Nanobody design against a Pseudonocardiaceae acyl carrier protein

The target is an acyl carrier protein from Pseudonocardiaceae, or possibly one domain of it: MTRMEHQETGTRVLELVQDFVTTADPDRTGPVPATATLDELGVDSLAFVDLLSLVERELGVEVPDEALPRIATVQDLVDHISSSPERDGTS

The starting binder is a nanobody (VHH): QVQLVESGGGLVRTGGSLRLSCAASGSTFGISQRKWYRQAPGLQREWIATIYKYLGNNYASSVEGRFTGSRENEETVYLYLNNLEPEDTAVYYCEVYSYATEQTYWGQGTQVTVSS

In silico complex, binder last:
Amino acid sequence: MTRMEHQETGTRVLELVQDFVTTADPDRTGPVPATATLDELGVDSLAFVDLLSLVERELGVEVPDEALPRIATVQDLVDHISSSPERDGTS
Amino acid sequence: QVQLVESGGGLVRTGGSLRLSCAASGSTFGISQRKWYRQAPGLQREWIATIYKYLGNNYASSVEGRFTGSRENEETVYLYLNNLEPEDTAVYYCEVYSYATEQTYWGQGTQVTVSS
Repeated sequence: MTRMEHQETGTRVLELVQDFVTTADPDRTGPVPATATLDELGVDSLAFVDLLSLVERELGVEVPDEALPRIATVQDLVDHISSSPERDGTS
Repeated sequence: QVQLVESGGGLVRTGGSLRLSCAASGSTFGISQRKWYRQAPGLQREWIATIYKYLGNNYASSVEGRFTGSRENEETVYLYLNNLEPEDTAVYYCEVYSYATEQTYWGQGTQVTVSS
């Protein structure tokens, strides 16, 4: 993954999370902070599955189950997706 | 640096329709949501719609069912205003946040005037 693809992927994850969170809470103003925990954003276990499905579909990536316990913040998700070896076409 | 330009406003009679557009230019990488607001004279700016890139749109209750947003492409979104009422008279603004620049941008607005 090139440096530009790495940064672009991270930005797209932020956009997806922003859309997901704002759709569920339209009164939310401002950007979703990357340091926010998913719990703070109201993303419970079920919502997290939906969020991951959206990210995996739009970016053509997979988040393996063993990675899930290490993903607590928006930045954790960004970091995981941005650094993961890409399996293009597996959405 | 992102620049937003709203257009399509004008004078219409009650019951009429308009199509507003919001065109983004400059460094548009990292924008996804396009928010629409309006401000009538003497009132606070009111959120009315959010056009998402990846999900279905949200609308304020005051306009739901009459206003519809759509995305033309990465740079341009529309807001269709139907069944307009005099109470819809306002300056309509478009707003984005860019993750690439970490800044919020507003357009200069487009005037909509609905006559009885």

Numbering runs sequentially along each chain, not by an antibody scheme. The site centres on a target helix bearing E15, Q18, D19, T22 and T23, followed by a loop containing P26 and P31. The binder's CDR1 and CDR2 lie against this acidic helix, while CDR3 reaches between target L14 and P31.

All structures here are computed, and every verdict on binding is a prediction from the modelled interface rather than a measurement. Each trial makes two swaps in the parent sequence, meaning the best binder so far, and is compared with it.

Trial 1 combines G30->K with Y54->M. Binder G30 only grazes target T11 and E15, while Y54 rests against target E15, L16 and E58 and hydrogen-bonds to E15 and, through its backbone, D19. Predicted binding is reduced, and the parent sequence stays. The variant cannot be placed reliably, so the lost ring is only a possible cause.

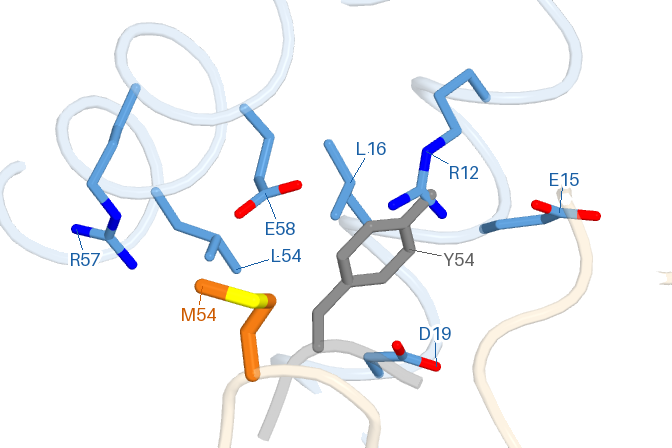
Y54->M near target E15, L16 and E58, with the old side chain gray, the new one orange and target residues blue. Dashes in these pictures mark polar contacts in a single prediction; the text counts only contacts that most of the models share.

Trial 2 makes Y54->V and G56->W, replacing the same tyrosine and a glycine that brushes target T23. The variant is predicted to bind far more weakly, and its position is uncertain. Valine may be too short to cover the ring's patch, or tryptophan too large for the glycine's place.

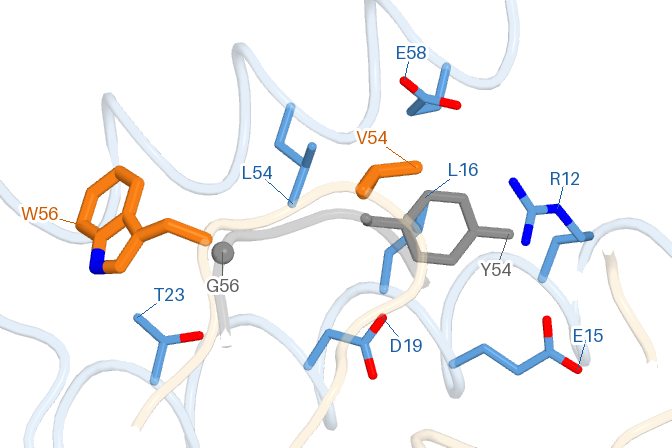
Y54->V and G56->W with target E15, L16, D19 and T23.

Trial 3 pairs G30->R, at the lightly touching CDR1 glycine, with Y99->L. Binder Y99 lies against target L14, E15, Q18 and P31 and hydrogen-bonds to Q18 and the V32 backbone. The pair is expected to reduce affinity greatly. No dependable pose emerges, though leucine plausibly covers less of this surface than a ring.

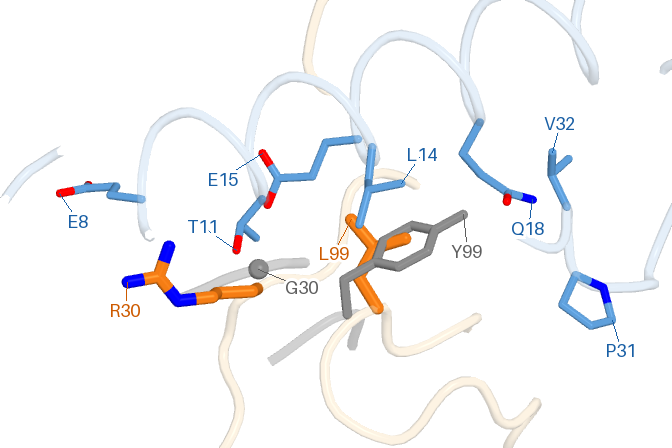
Y99->L and G30->R with target T11, L14, E15, Q18 and P31.

Trial 4 makes F29->W and N58->I at opposite ends of the site, where F29 touches target E8 and T11, and N58 touches target P26. The variant is predicted to bind worse. Without a trustworthy model of the complex, the contacts cannot say why.

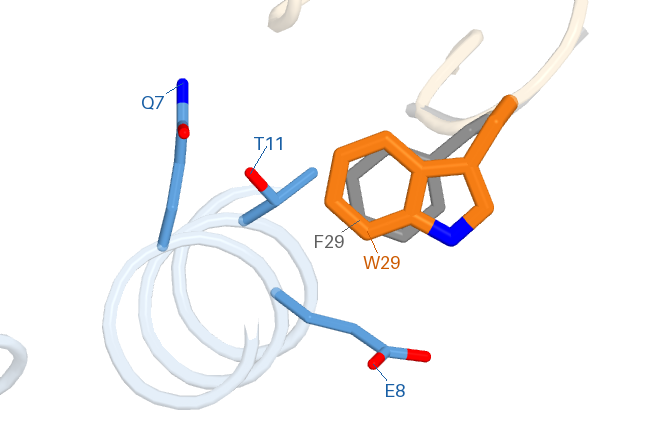
F29->W beside target Q7, E8 and T11.

Trial 5 brings G30->N and S32->R into CDR1. The glycine makes little contact, whereas S32 sits against target E15 and hydrogen-bonds to target D19. Predicted binding falls sharply, and the new contacts are unresolved. Arginine complements the helix in charge but may be too long for the space serine occupies.

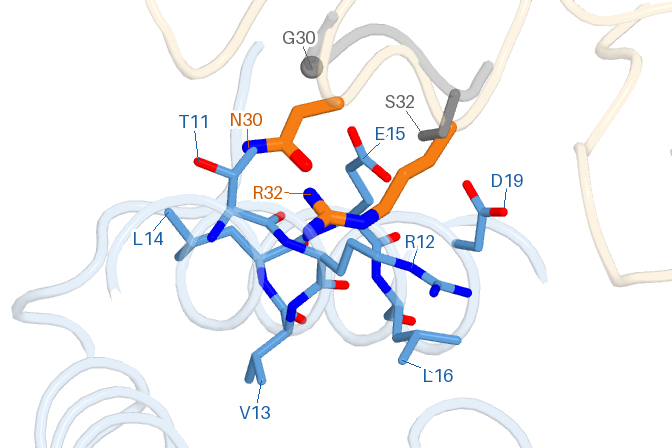
S32->R and G30->N, laid onto the parent sequence's pose, near target T11, E15 and D19.

Trial 6 changes that serine again, S32->L, along with Y52->W. Binder Y52 covers target D19, T22 and T23 and hydrogen-bonds to the backbone of both threonines. These swaps are predicted to destabilize the complex severely, with no reliable pose. Leucine cannot supply serine's hydrogen bond to target D19, which may contribute.

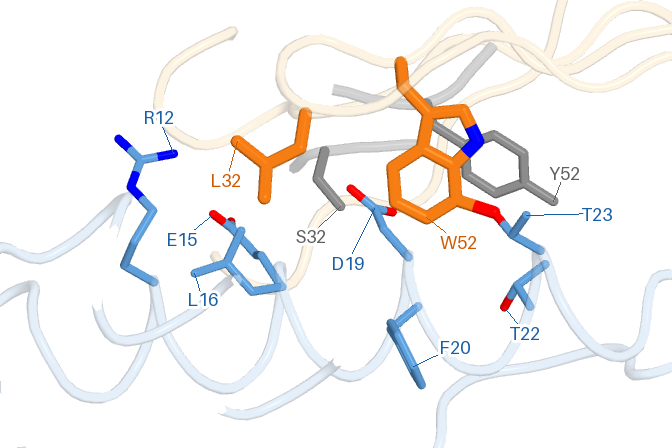
Y52->W and S32->L with target E15, D19, T22 and T23.

Trial 7 makes Y52->P and L55->A, replacing that tyrosine and a leucine that contacts target D19, F20 and T23. Predicted binding is improved, and the variant becomes the parent sequence. Both new residues rest only on target D19, and binder Y54 also settles against D19 while losing its hydrogen bond to target E15. Less bulk may let CDR2 seat more comfortably, though neither swap can be credited alone.

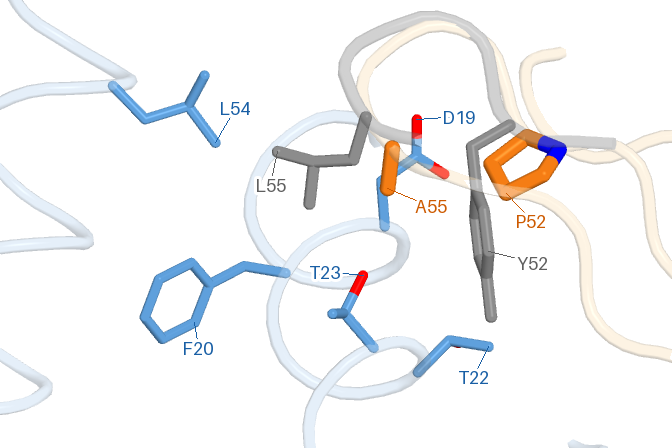
L55->A and Y52->P with target D19, F20, T22 and T23.

Trial 8 tests Q33->S with K35->H. Binder Q33 hydrogen-bonds to target Q18, D19 and T22, while K35 just reaches target T29 and G30. The variant is predicted to bind much worse and is dropped. Its placement is uncertain, but serine is probably too short to bridge glutamine's partners.

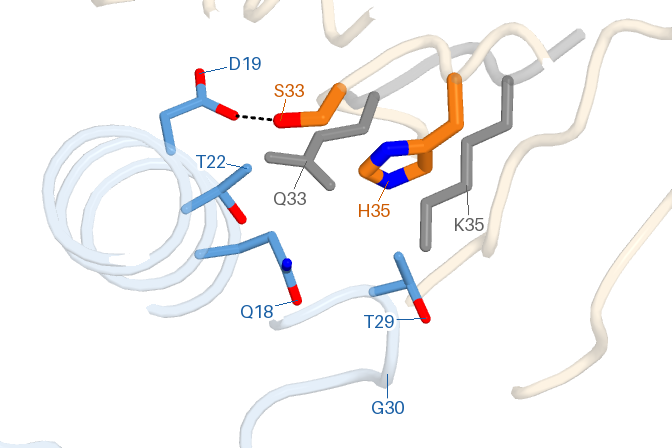
Q33->S and K35->H with target Q18, D19, T22 and T29.

Trial 9 combines K35->E, at the lysine skirting the target loop, with Y54->H, at the ring now lying on target E15, L16, D19 and E58. Expected affinity drops steeply. No pose is firm enough to interpret, although an added negative charge could be unwelcome on this acidic target.

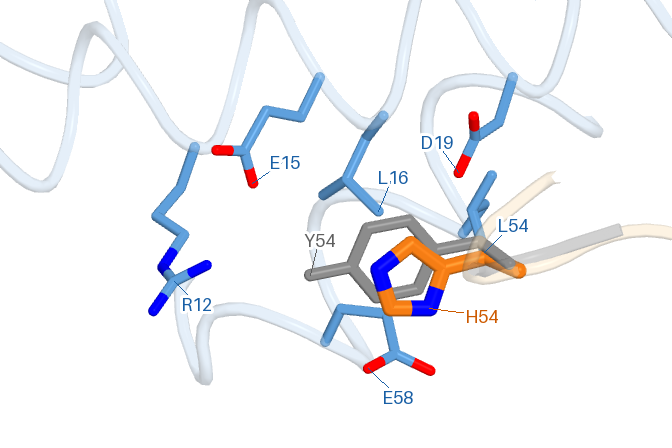
Y54->H among target E15, L16, D19 and E58.

Trial 10 makes G30->Q and Y99->R. In this parent sequence the binder's G30 backbone hydrogen-bonds to target E15, and Y99 still spans target L14 to P31. Predicted binding is greatly reduced, and the model leaves the contacts in doubt. Glutamine may disturb the turn at the glycine, or arginine may suit the partly hydrophobic patch poorly.

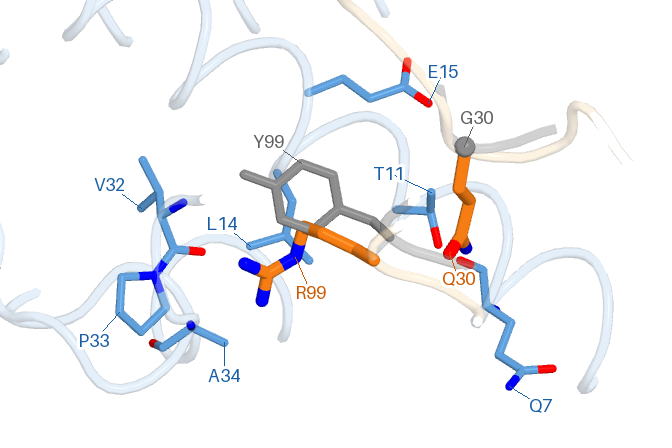
Y99->R and G30->Q, laid onto the parent sequence's pose, near target T11, L14, E15 and V32.

Trial 11 pairs Y54->F with Y99->R, changing the tyrosines over target L16 and L14 respectively. This variant is also predicted to bind far more weakly, again without a dependable pose. The arginine shared with trial 10 is a natural suspect, but it is not isolated.

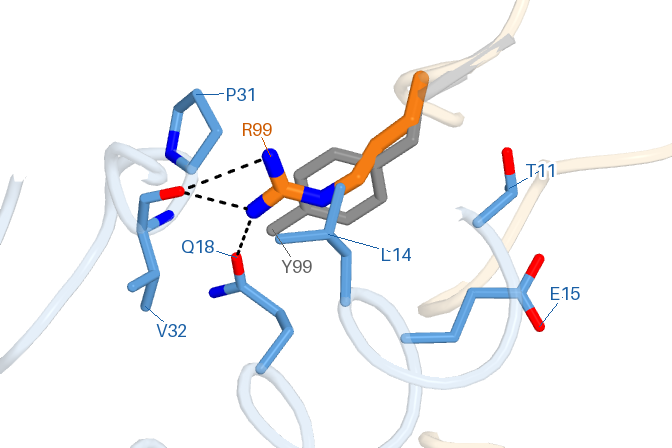
Y99->R with target L14, E15, Q18 and P31.

Trial 12 makes F29->Y, at the ring touching target E8 and T11, and Y99->N, at the ring between target L14 and P31. The swaps are expected to reduce affinity, so the parent sequence stands. Binder Y29 retains only target E8, and N99 keeps just a hydrogen bond to target Q18. The lost packing probably outweighs the relief of a like-charge approach between binder K53 and target R12.

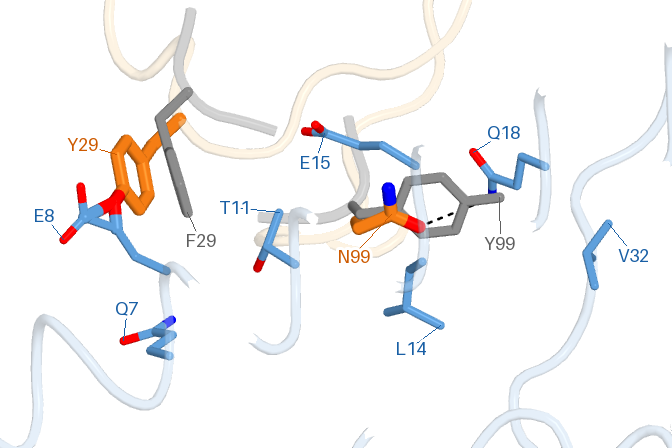
Y99->N and F29->Y with target E8, T11, L14 and Q18.

Trial 13 combines P52->T with Y99->F. The proline touches target D19, and the tyrosine adds hydrogen bonds with target Q18 and V32 to its ring contacts. The variant is predicted to bind more tightly, and both swaps are carried forward. T52 stays on target D19, and F99 keeps the ring contacts without the hydrogen bonds, suggesting that those bonds are dispensable. Binder Y54 also regains its bond to target E15, and the binder's G56 backbone gains one to target T23, so the benefit could come from either loop.

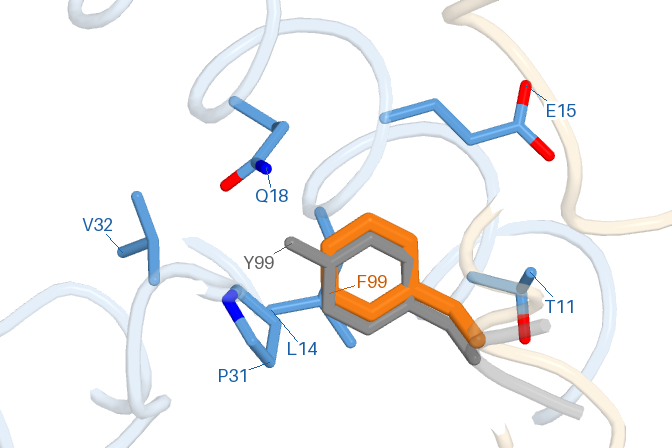
Y99->F with target L14, Q18, P31 and V32.

Trial 14 makes T52->R and Y97->W, whose old side chains rest on target D19 and P31 respectively. Together they are predicted to stabilize the complex, giving a new parent sequence. R52 stretches across target D19, T22 and T23 and hydrogen-bonds to the side chain and backbone of T22. W97 stays on target P31, and binder K35 gains a bond to the target R28 backbone. These additions may outweigh the loss of binder Q33's packing and of Y54's bond to target E15.

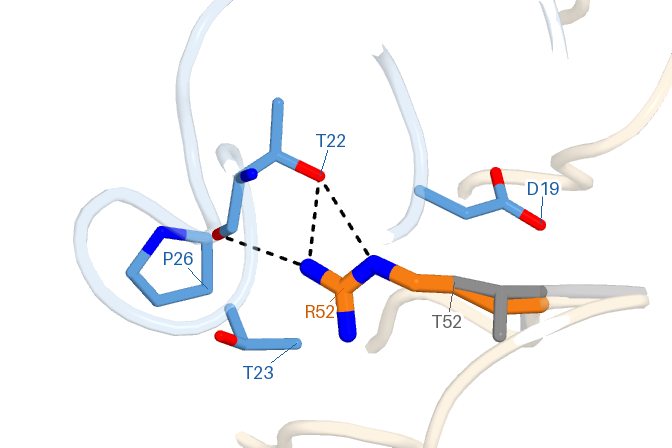
T52->R with target D19, T22, T23 and P26.

Trial 15 tests I31->A and R52->G. The isoleucine hardly meets target E15, while the arginine engages target D19, T22 and T23. Predicted binding is reduced, and neither swap is kept. A31 remains marginal, G52 only skims target D19, and the CDR1 hydrogen bonds rearrange, with binder S32 turning from target D19 to E15. Losing arginine's hold on target T22 is a likely cost.

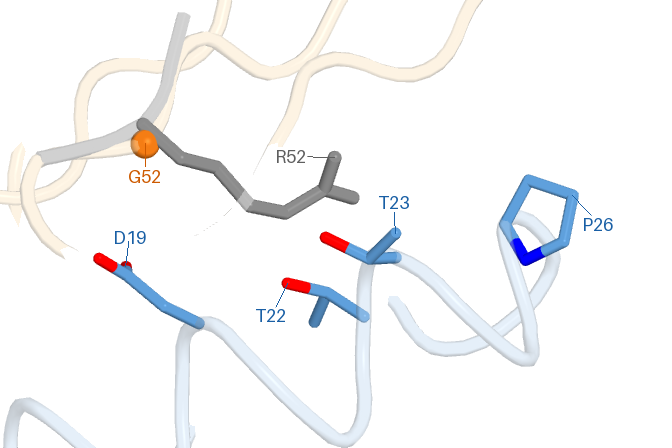
R52->G with target D19, T22 and T23.

Trial 16 replaces the same arginine, R52->L, and makes F99->Y at the ring on target L14, E15, Q18 and P31. The variant is predicted to bind far worse. L52 touches target D19 and T22 without hydrogen bonds. Y99 recovers its bonds to target Q18 and V32 but leaves E15 and P31, and binder W47 comes off target P26. The restored bonds apparently do not repay these losses.

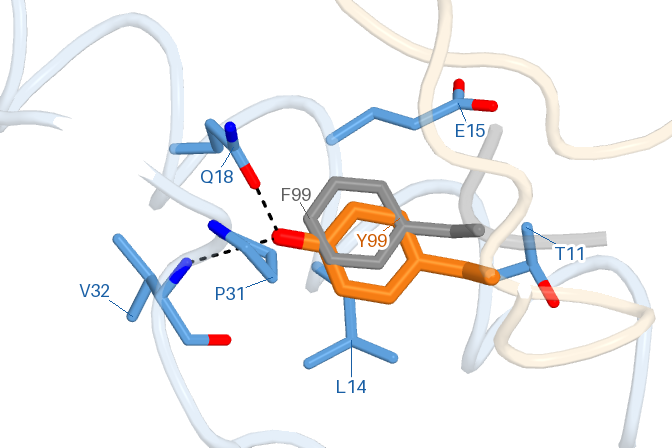
F99->Y with target L14, Q18, P31 and V32.

Trial 17 pairs A55->M, at the alanine against target D19, with F99->L, at the ring spanning helix and loop. A large loss of affinity is expected. M55 adds target F20, T23 and L54 to its contacts, and binder K53 gains a salt bridge to target E15, but L99 no longer reaches target Q18 or P31. The shorter reach at 99 or the renewed bulk at 55 may cancel the gains.

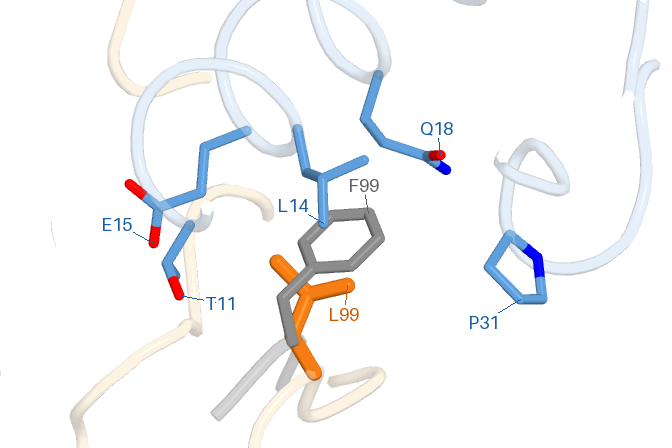
F99->L with target L14, E15, Q18 and P31.

Trial 18 makes Y54->F, at the tyrosine on target E15, L16, D19 and E58, and F99->N, at the ring reaching from target L14 to P31. The swaps are predicted to destabilize the complex substantially. F54 keeps the tyrosine's contacts and adds target R12, whereas N99 touches only target L14. This makes position 99 the likelier cause.

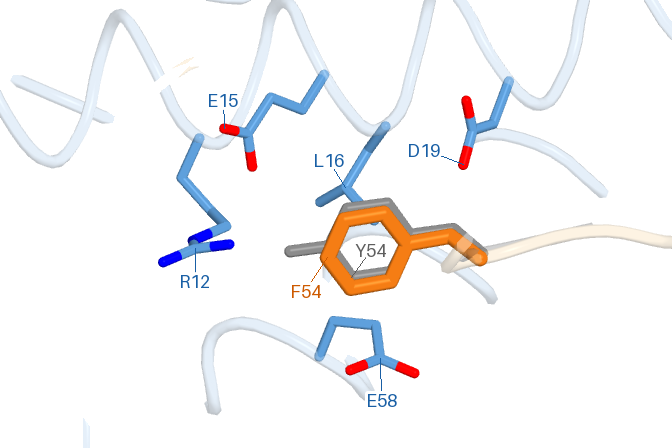
Y54->F among target R12, E15, L16, D19 and E58.

The best design overall comes from trial 14 and is predicted to bind far better than the start, with a confidently modelled interface. Its net changes are Y52->R, L55->A, Y97->W and Y99->F: QVQLVESGGGLVRTGGSLRLSCAASGSTFGISQRKWYRQAPGLQREWIATIRKYAGNNYASSVEGRFTGSRENEETVYLYLNNLEPEDTAVYYCEVWSFATEQTYWGQGTQVTVSS

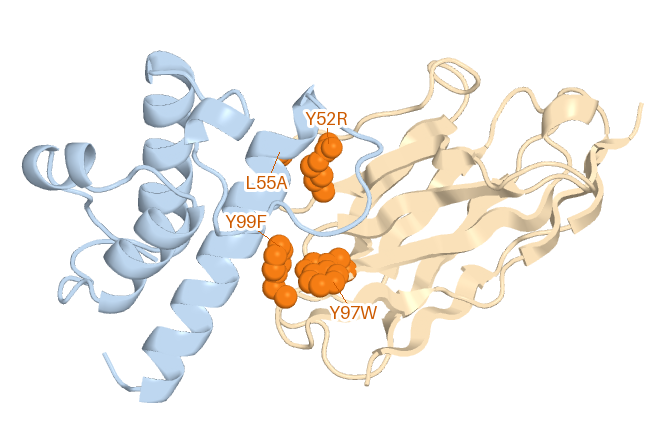
The whole final complex, with the target pale blue, the binder pale orange and side chains that differ from the start as orange spheres.

The predictions favor a binder that surrounds target E15, D19 and T22 with hydrogen bonds and flanks them with aromatic rings. The polar core comes from the binder's G30 backbone, a small S32, a longer Q33, the K53 and Y54 backbones, and a long hydrogen-bond donor at 52, where arginine does best. For the rings, they favor phenylalanine at 99 across target L14, Q18 and P31, tryptophan at 97 on target P31, tyrosine at 54 over target L16 and E58, and phenylalanine at 29 near the start of the helix. Position 55 fares best as a small alanine, while binder K35, W47, T50 and N58 hold the target loop.

The predictions disfavor variants that give up the ring at 99, replace binder G30, enlarge S32, shorten Q33 or put bulk at 55 or 56, and no replacement of Y54 appears in an improved design. Because every swap comes with a partner, these preferences are inferences, with the aromatic ring at 99 the best supported.